# Substitutions in a minibinder against a DUF1687 domain protein

The target is a DUF1687 domain protein from Eurotiales.

Target sequence: MVFRFPKSLDPITLFHSPALASSKRAHTILRQAAAVASETATEDQASDHLEHAKRQRGEFQLEVTTAPPTPDQLRNILDYVGGGVKPSDLVQGAKDAKDALELFKKDEGKFVRPVTVDWTHGKAVVGDNESEILKMVHQLDVD

Starting binder sequence: SEEEEYRRRRREFEEQAEYVEENPEDPEAEREFRRFFFRNYFRIRNPEYRREFMRMFREFMRRFRRRQ

Computed backbone of the complex, before any changes:
Amino acid sequence: MVFRFPKSLDPITLFHSPALASSKRAHTILRQAAAVASETATEDQASDHLEHAKRQRGEFQLEVTTAPPTPDQLRNILDYVGGGVKPSDLVQGAKDAKDALELFKKDEGKFVRPVTVDWTHGKAVVGDNESEILKMVHQLDVD
Amino acid sequence: SEEEEYRRRRREFEEQAEYVEENPEDPEAEREFRRFFFRNYFRIRNPEYRREFMRMFREFMRRFRRRQ
Repeated sequence: MVFRFPKSLDPITLFHSPALASSKRAHTILRQAAAVASETATEDQASDHLEHAKRQRGEFQLEVTTAPPTPDQLRNILDYVGGGVKPSDLVQGAKDAKDALELFKKDEGKFVRPVTVDWTHGKAVVGDNESEILKMVHQLDVD
Repeated sequence: SEEEEYRRRRREFEEQAEYVEENPEDPEAEREFRRFFFRNYFRIRNPEYRREFMRMFREFMRRFRRRQ
């Protein structure tokens, strides 16, 4: 058997600030979710009971960084956020996505944290809302 | 070497991109391509290689999306 792609876990990045209580909360939520996903992956029942097949997210690789995103990563994040997230929610003072990129290039400290990014599914959560973070990392595959 | 490793990742990118182009109706193929891309992208340490790899990805996705 030949895989089309190398085996890998989905990379999820937390752009973290250890100084912010909200970012510490997001970090705790994500560590707990990663631990649960790892336990669930080892207890997989799919081989014996097809009627129990679930559209559930499996294990993921959590990367926590205090580094700012690169400009291209920020472009991807801006593309990923839904209509409920304004450019100013990601980059302080930004009026639109183009302005967000320009402000960020001048001052990377304007990038808001915490931000959680699911690169594979093209989703991002700004802030520490537990239900939104858990929805992202537990996202059911509806396709 | 770092250059040899990047050349290997670049060749793999081209192979995976070809597969996605050959299976344009399969949303799973596109998702697996994104998974492959970011897995490799985060392992590239050289900044110039990382920028080039991301540029190739964004150009491919733009062209691929236009064909659909």

Every structure and outcome here is a model's prediction, not an experimental measurement.

## The binder's helices 2 and 3

What happens when binder helix 2 takes arginine 35 to tyrosine and phenylalanine 36 to isoleucine?

Prediction: The mutant comes out far behind the starting design. Arg35 forms a salt bridge with the target's Asp10 and rests on its Thr120, while Phe36 lies against its Phe5. The mutant cannot be placed reliably, and either substitution could be responsible.

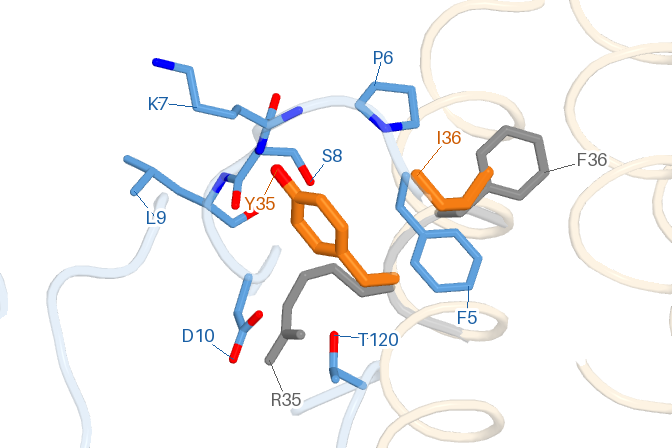
Arginine 35 to tyrosine and phenylalanine 36 to isoleucine, overlaid on the earlier pose near target Phe5, Asp10 and Thr120, with old side chains gray, new ones orange and target residues blue. The close-ups each come from a single predicted structure, whose polar contacts are dashed; the text counts only contacts that most of the models share.

What about arginine 58 to tryptophan, in helix 3?

Prediction: This is predicted to diminish binding sharply. Arg58 touches the target's Arg75, hydrogen-bonds to its Asn76 and pairs with its Asp79. Tryptophan cannot make that salt bridge, but the mutant's position is too uncertain to confirm a cause.

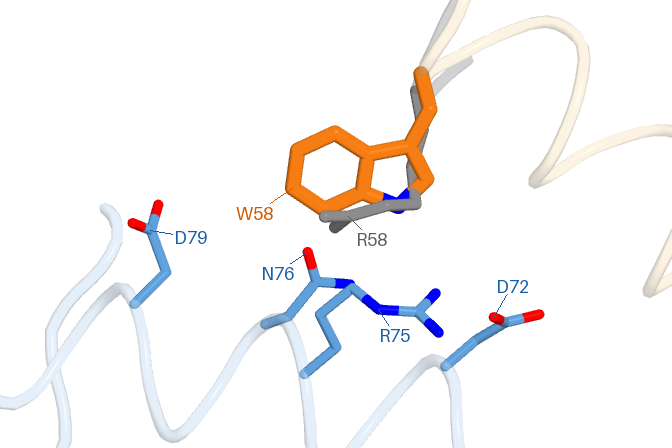
Arginine 58 to tryptophan beside target Asp72, Arg75, Asn76 and Asp79.

## Helix 2 and the target's loops

How does arginine 34 to histidine fare?

Prediction: It falls behind the running best, still the starting design. Arg34 hydrogen-bonds to the backbone of the target's Thr120. The shorter histidine may not reach, though no dependable pose emerges.

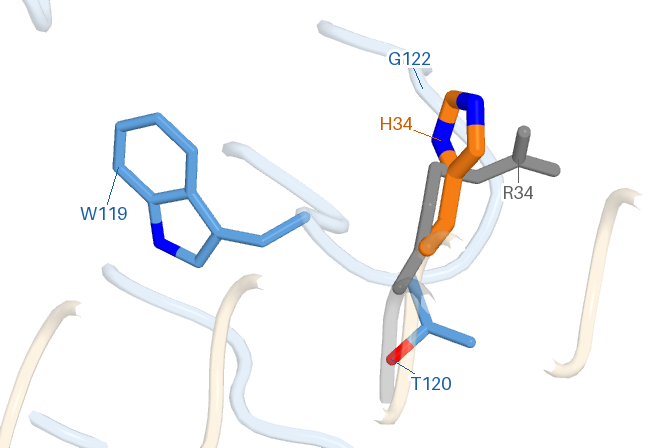
Arginine 34 to histidine near target Trp119, Thr120 and Gly122.

What follows from glutamate 32 to glycine with arginine 35 to asparagine?

Prediction: The pair comes out far behind, with its placement unresolved. Glycine removes the side chain lying against the target's Phe5 and tends to loosen helices. Asparagine lacks the charge that pairs with the target's Asp10. Either could matter.

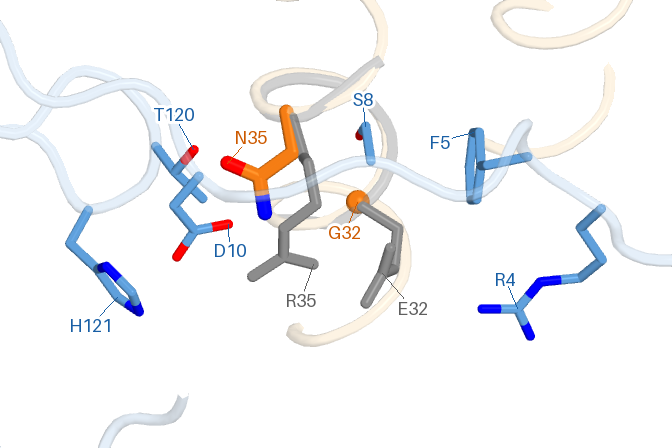
Glutamate 32 to glycine and arginine 35 to asparagine, overlaid on the earlier pose near target Phe5, Asp10 and Thr120.

And glutamate 28 to leucine with arginine 35 to histidine?

Prediction: Predicted binding is greatly diminished, and the model settles on no arrangement. Glu28 only grazes the target's Arg4. Histidine, short and mostly neutral, is probably a poor partner for the target's Asp10, but its effect is not isolated.

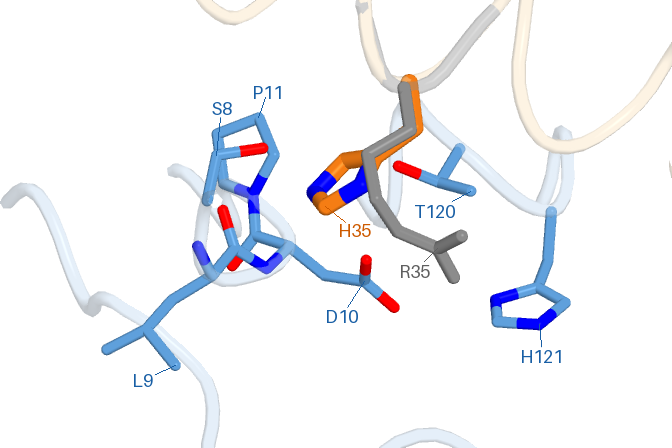
Arginine 35 to histidine, overlaid on the earlier pose near target Asp10, Thr120 and His121.

What does arginine 35 to aspartate do alone?

Prediction: This mutant comes out behind. A negative charge replaces the positive partner of the target's Asp10. Repulsion is plausible, although the new contacts cannot be determined.

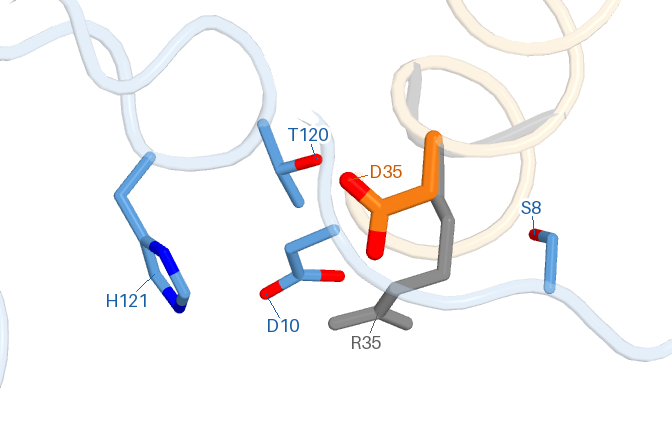
Arginine 35 to aspartate, overlaid on the earlier pose near target Ser8, Asp10 and Thr120.

How does arginine 31 to leucine compare?

Prediction: It is predicted to boost binding greatly and becomes the running best. Leucine keeps arginine's contact with the target's Thr120 and His121 while giving up a salt bridge to its Asp141. The binder's Arg34 gains hydrogen bonds to the target's Tyr80 and Trp119 backbone, though binder Gln16 leaves target Phe5. A compact nonpolar side chain may let helix 2 sit more snugly against this loop.

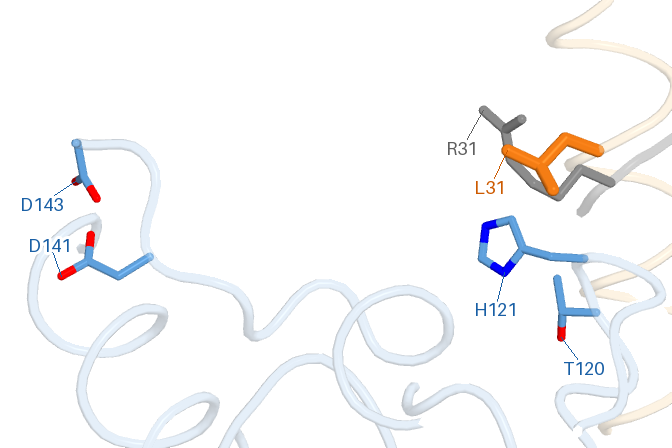
Arginine 31 to leucine beside target Thr120, His121 and Asp141.

## Position 58 and the target helix

With Leu31 in place, what does arginine 58 to tryptophan do?

Prediction: The mutant lands behind the running best. Trp58 spreads across the target's Asp72, Arg75, Asn76 and Asp79, keeping the Asn76 hydrogen bond but not the salt bridge. The binder's Arg62 comes close to the like-charged target Arg75, and binder Arg34 loses its new hydrogen bonds and its packing against target Thr120. These costs may outweigh the ring's broad contact.

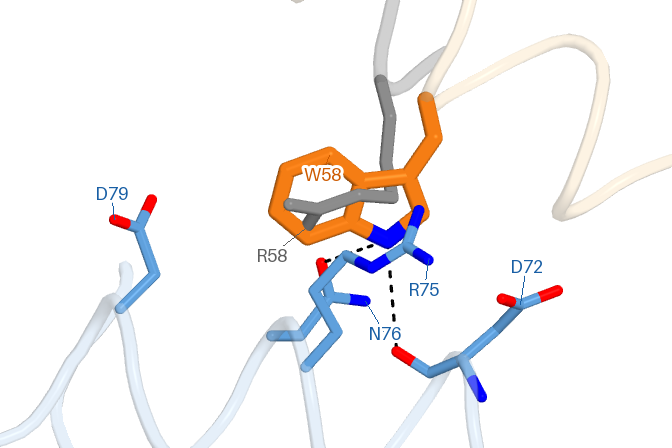
Arginine 58 to tryptophan near target Asp72, Arg75, Asn76 and Asp79.

What if arginine 39 to threonine, in helix 2, accompanies arginine 58 to tryptophan?

Prediction: Together they come out far ahead, and both enter the running best. Thr39 still touches the target's Ser8, but lacks arginine's hydrogen bond to that residue's backbone and its salt bridge to Asp10. Trp58 covers the target's Asp72, Arg75 and Asn76, hydrogen-bonding to the last. Binder Arg62 again approaches target Arg75, but Arg34 keeps its contacts.

Only Thr39 distinguishes this mutant from the previous one, so it helps when Trp58 is present. Perhaps the smaller side chain lets both helices settle at once.

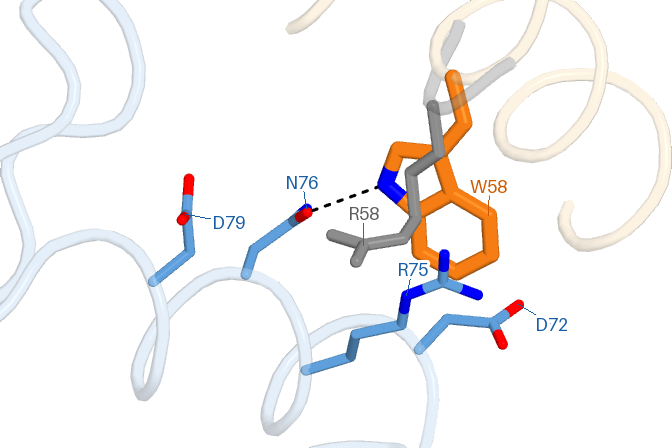
Arginine 58 to tryptophan, from the double mutant, beside target Asp72, Arg75 and Asn76.

## Around the target's Trp119

What comes of arginine 34 to glutamate with phenylalanine 38 to alanine, both in helix 2?

Prediction: The mutant drops far behind and has no trustworthy pose. Glutamate cannot donate Arg34's hydrogen bonds to the target's Tyr80 and the backbone of its Trp119 and Thr120. Alanine removes the ring resting on that tryptophan. Both losses may count.

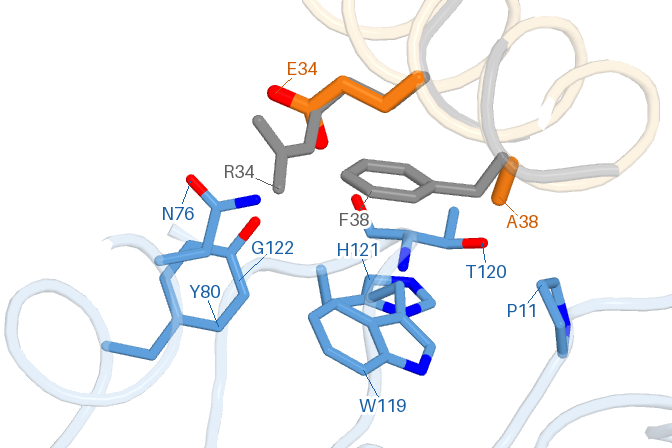
Arginine 34 to glutamate and phenylalanine 38 to alanine, overlaid on the earlier pose near target Tyr80, Trp119 and Thr120.

How about leucine 31 to asparagine with phenylalanine 38 to leucine?

Prediction: These are predicted to diminish binding steeply, leaving the binder's position unclear. Asparagine puts a polar group where leucine meets the target's Thr120 and His121. Leu38 stays nonpolar but offers the target's Trp119 no aromatic face. Their effects cannot be separated.

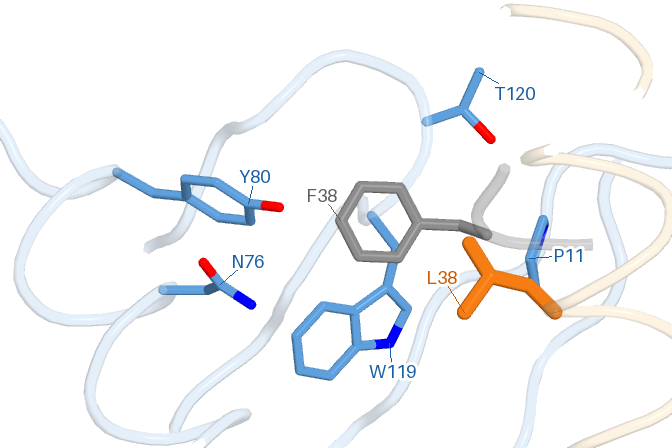
Phenylalanine 38 to leucine near target Pro11, Tyr80 and Trp119.

What is the effect of glutamate 3 to arginine in helix 1 with phenylalanine 42 to leucine in helix 2?

Prediction: This pair comes out behind, even though binder Arg62 no longer crowds target Arg75. Position 3 makes no lasting contact either way. Phe42 touches the target's Pro11 and Trp119, whereas leucine reaches only Pro11. The lost aromatic contact is a likely, unproven explanation.

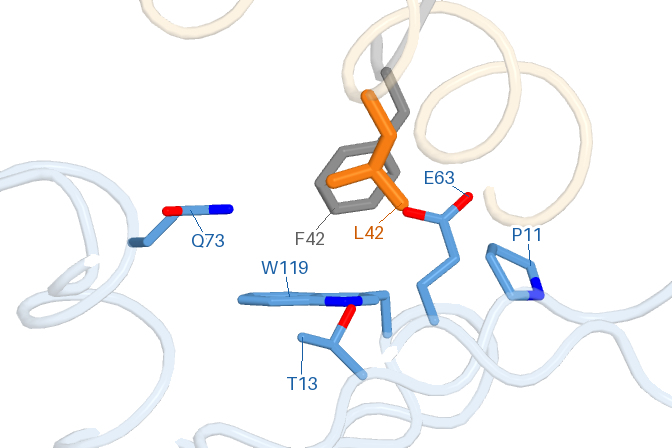
Phenylalanine 42 to leucine beside target Pro11 and Trp119.

## Facing the target's Asp72 and Gln73

Where does arginine 51 to histidine, in helix 3, leave the design?

Prediction: It comes out ahead and is carried forward. Arg51 only brushes the target's Asp72, while His51 hydrogen-bonds to it. The shorter, less flexible side chain may hold its donor better positioned, which could matter more here than charge.

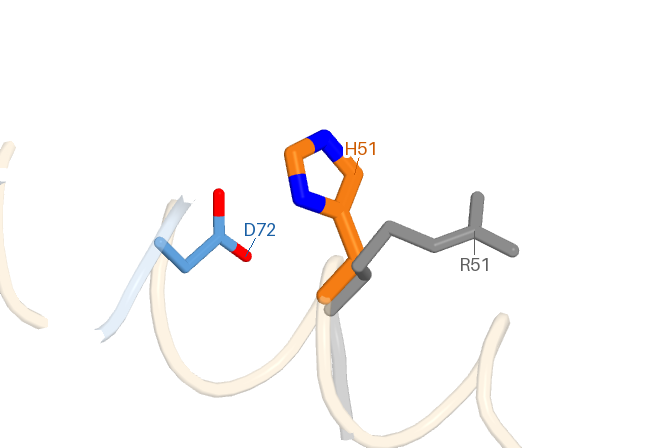
Arginine 51 to histidine beside target Asp72.

What about tyrosine 41 to isoleucine, in helix 2?

Prediction: A large loss of binding is predicted. Tyr41 both rests against and hydrogen-bonds to the target's Gln73. Isoleucine has neither the reach nor the hydroxyl, which may explain why no convincing complex forms in the model.

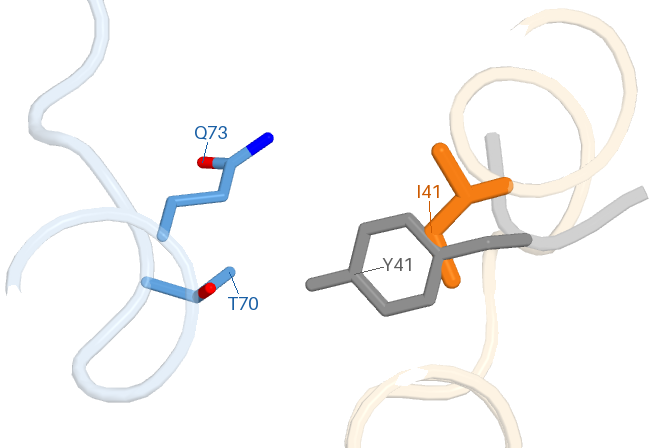
Tyrosine 41 to isoleucine near target Thr70 and Gln73.

## The middle of helix 2

How does arginine 35 to glutamate perform?

Prediction: It ends up far behind, with uncertain placement. Like aspartate, glutamate replaces the salt bridge partner of the target's Asp10 with an acid. Every replacement of Arg35 so far gives up a dependable positive charge, suggesting that this site needs one.

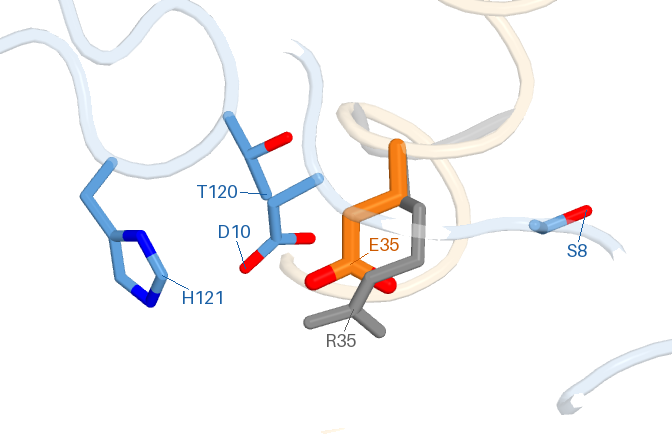
Arginine 35 to glutamate, overlaid on the earlier pose near target Asp10 and Thr120.

What results from glutamate 12 to proline in helix 1 with phenylalanine 38 to tyrosine?

Prediction: The mutant comes out behind. Tyr38 stays against the target's Trp119 and adds hydrogen bonds to its Asn76 and Tyr80. Binder Gln16 regains target Phe5, and binder Thr39 hydrogen-bonds to target Ser8. These gains do not explain the outcome. Position 12 stays clear of the target, but proline may disrupt helix 1, or the new hydroxyl may be costly to bury.

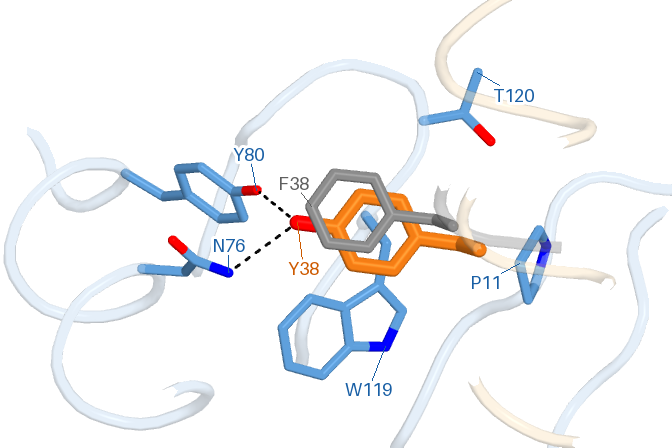
Phenylalanine 38 to tyrosine beside target Asn76, Tyr80 and Trp119.

## Near the target's N-terminus

Does tyrosine 19 to valine, in helix 1, make a difference?

Prediction: The mutant comes out about level, and the running best keeps tyrosine. Although Tyr19 touches the target's Arg4 in the starting design, neither side chain holds a persistent contact here, which fits the result.

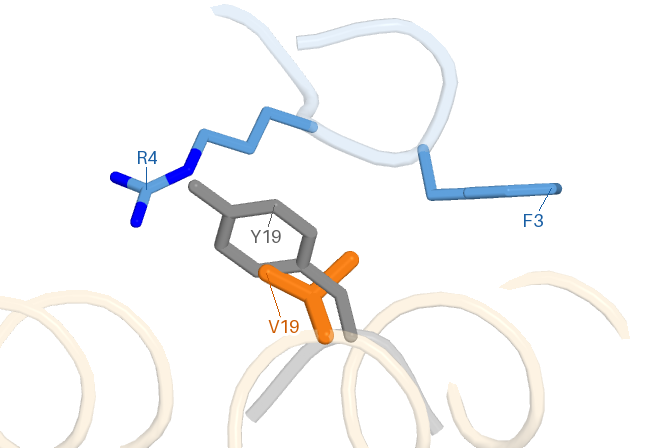
Tyrosine 19 to valine near target Phe3 and Arg4.

What do alanine 29 to isoleucine in helix 2 and arginine 50 to alanine in helix 3 do?

Prediction: They are predicted to boost binding, and both join the running best. Ile29 reaches the target's Phe5, which alanine does not, and the binder's Gln16, Phe33 and Phe36 also close around that ring. Ala50 gives up only a glancing contact with the target's Gln73. A fuller nonpolar pocket could explain the gain, but neither substitution is tested alone.

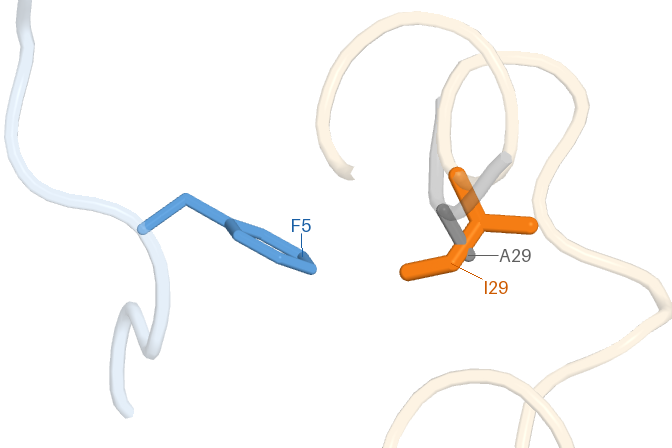
Alanine 29 to isoleucine beside target Phe5.

## Binder positions 34 and 38

What happens with arginine 34 to glutamate and phenylalanine 38 to valine?

Prediction: This mutant comes out far behind, and its pose cannot be trusted. Glutamate again removes the donors for the target's Tyr80 and loop backbone, while valine offers its Trp119 much less surface. Either or both may be responsible.

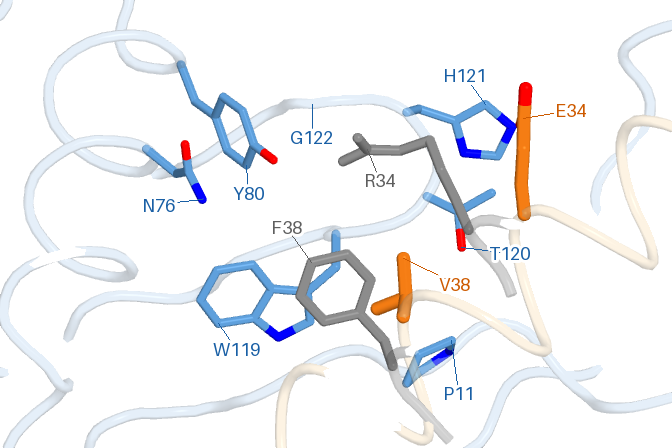
Arginine 34 to glutamate and phenylalanine 38 to valine near target Tyr80, Trp119 and Thr120.

## What this target wants from a binder

The best design overall carries Ile29, Leu31, Thr39, Ala50, His51 and Trp58. It comes out far ahead of the start in the prediction, with a confidently modelled interface.

Final binder sequence: SEEEEYRRRRREFEEQAEYVEENPEDPEIELEFRRFFFTNYFRIRNPEYAHEFMRMFWEFMRRFRRRQ

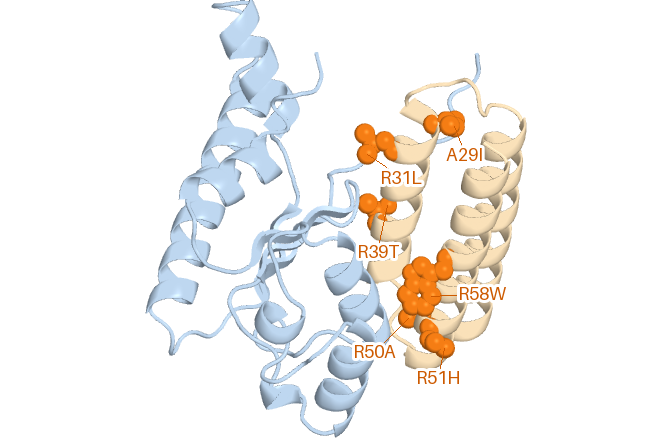
The whole final complex, with the target pale blue, the binder pale orange and side chains that differ from the start as orange spheres.

Along binder helix 2, the predictions favor arginine at 35 for the target's Asp10, and arginine at 34 as a long donor to its Tyr80 and loop backbone. Leucine at 31 suits the target's Thr120 and His121, and tyrosine at 41 suits its Gln73. Phenylalanines at 38 and 42 appear to suit its Trp119, although they are only changed alongside other positions.

The target's Phe5 seems best served by a largely nonpolar pocket, including binder Ile29, Phe33 and Phe36. On helix 3, the predictions favor histidine at 51 for the target's Asp72. Tryptophan at 58 is favored against the same target helix only in company with the small threonine at 39.

The predictions argue against acids at 35, shortening Arg34, replacing Tyr41 with isoleucine, and probably shrinking the aromatic side chains around the target's Trp119. They also caution against keeping every salt bridge on principle: those from binder positions 31, 39 and 58 all disappear in mutants that come out far ahead.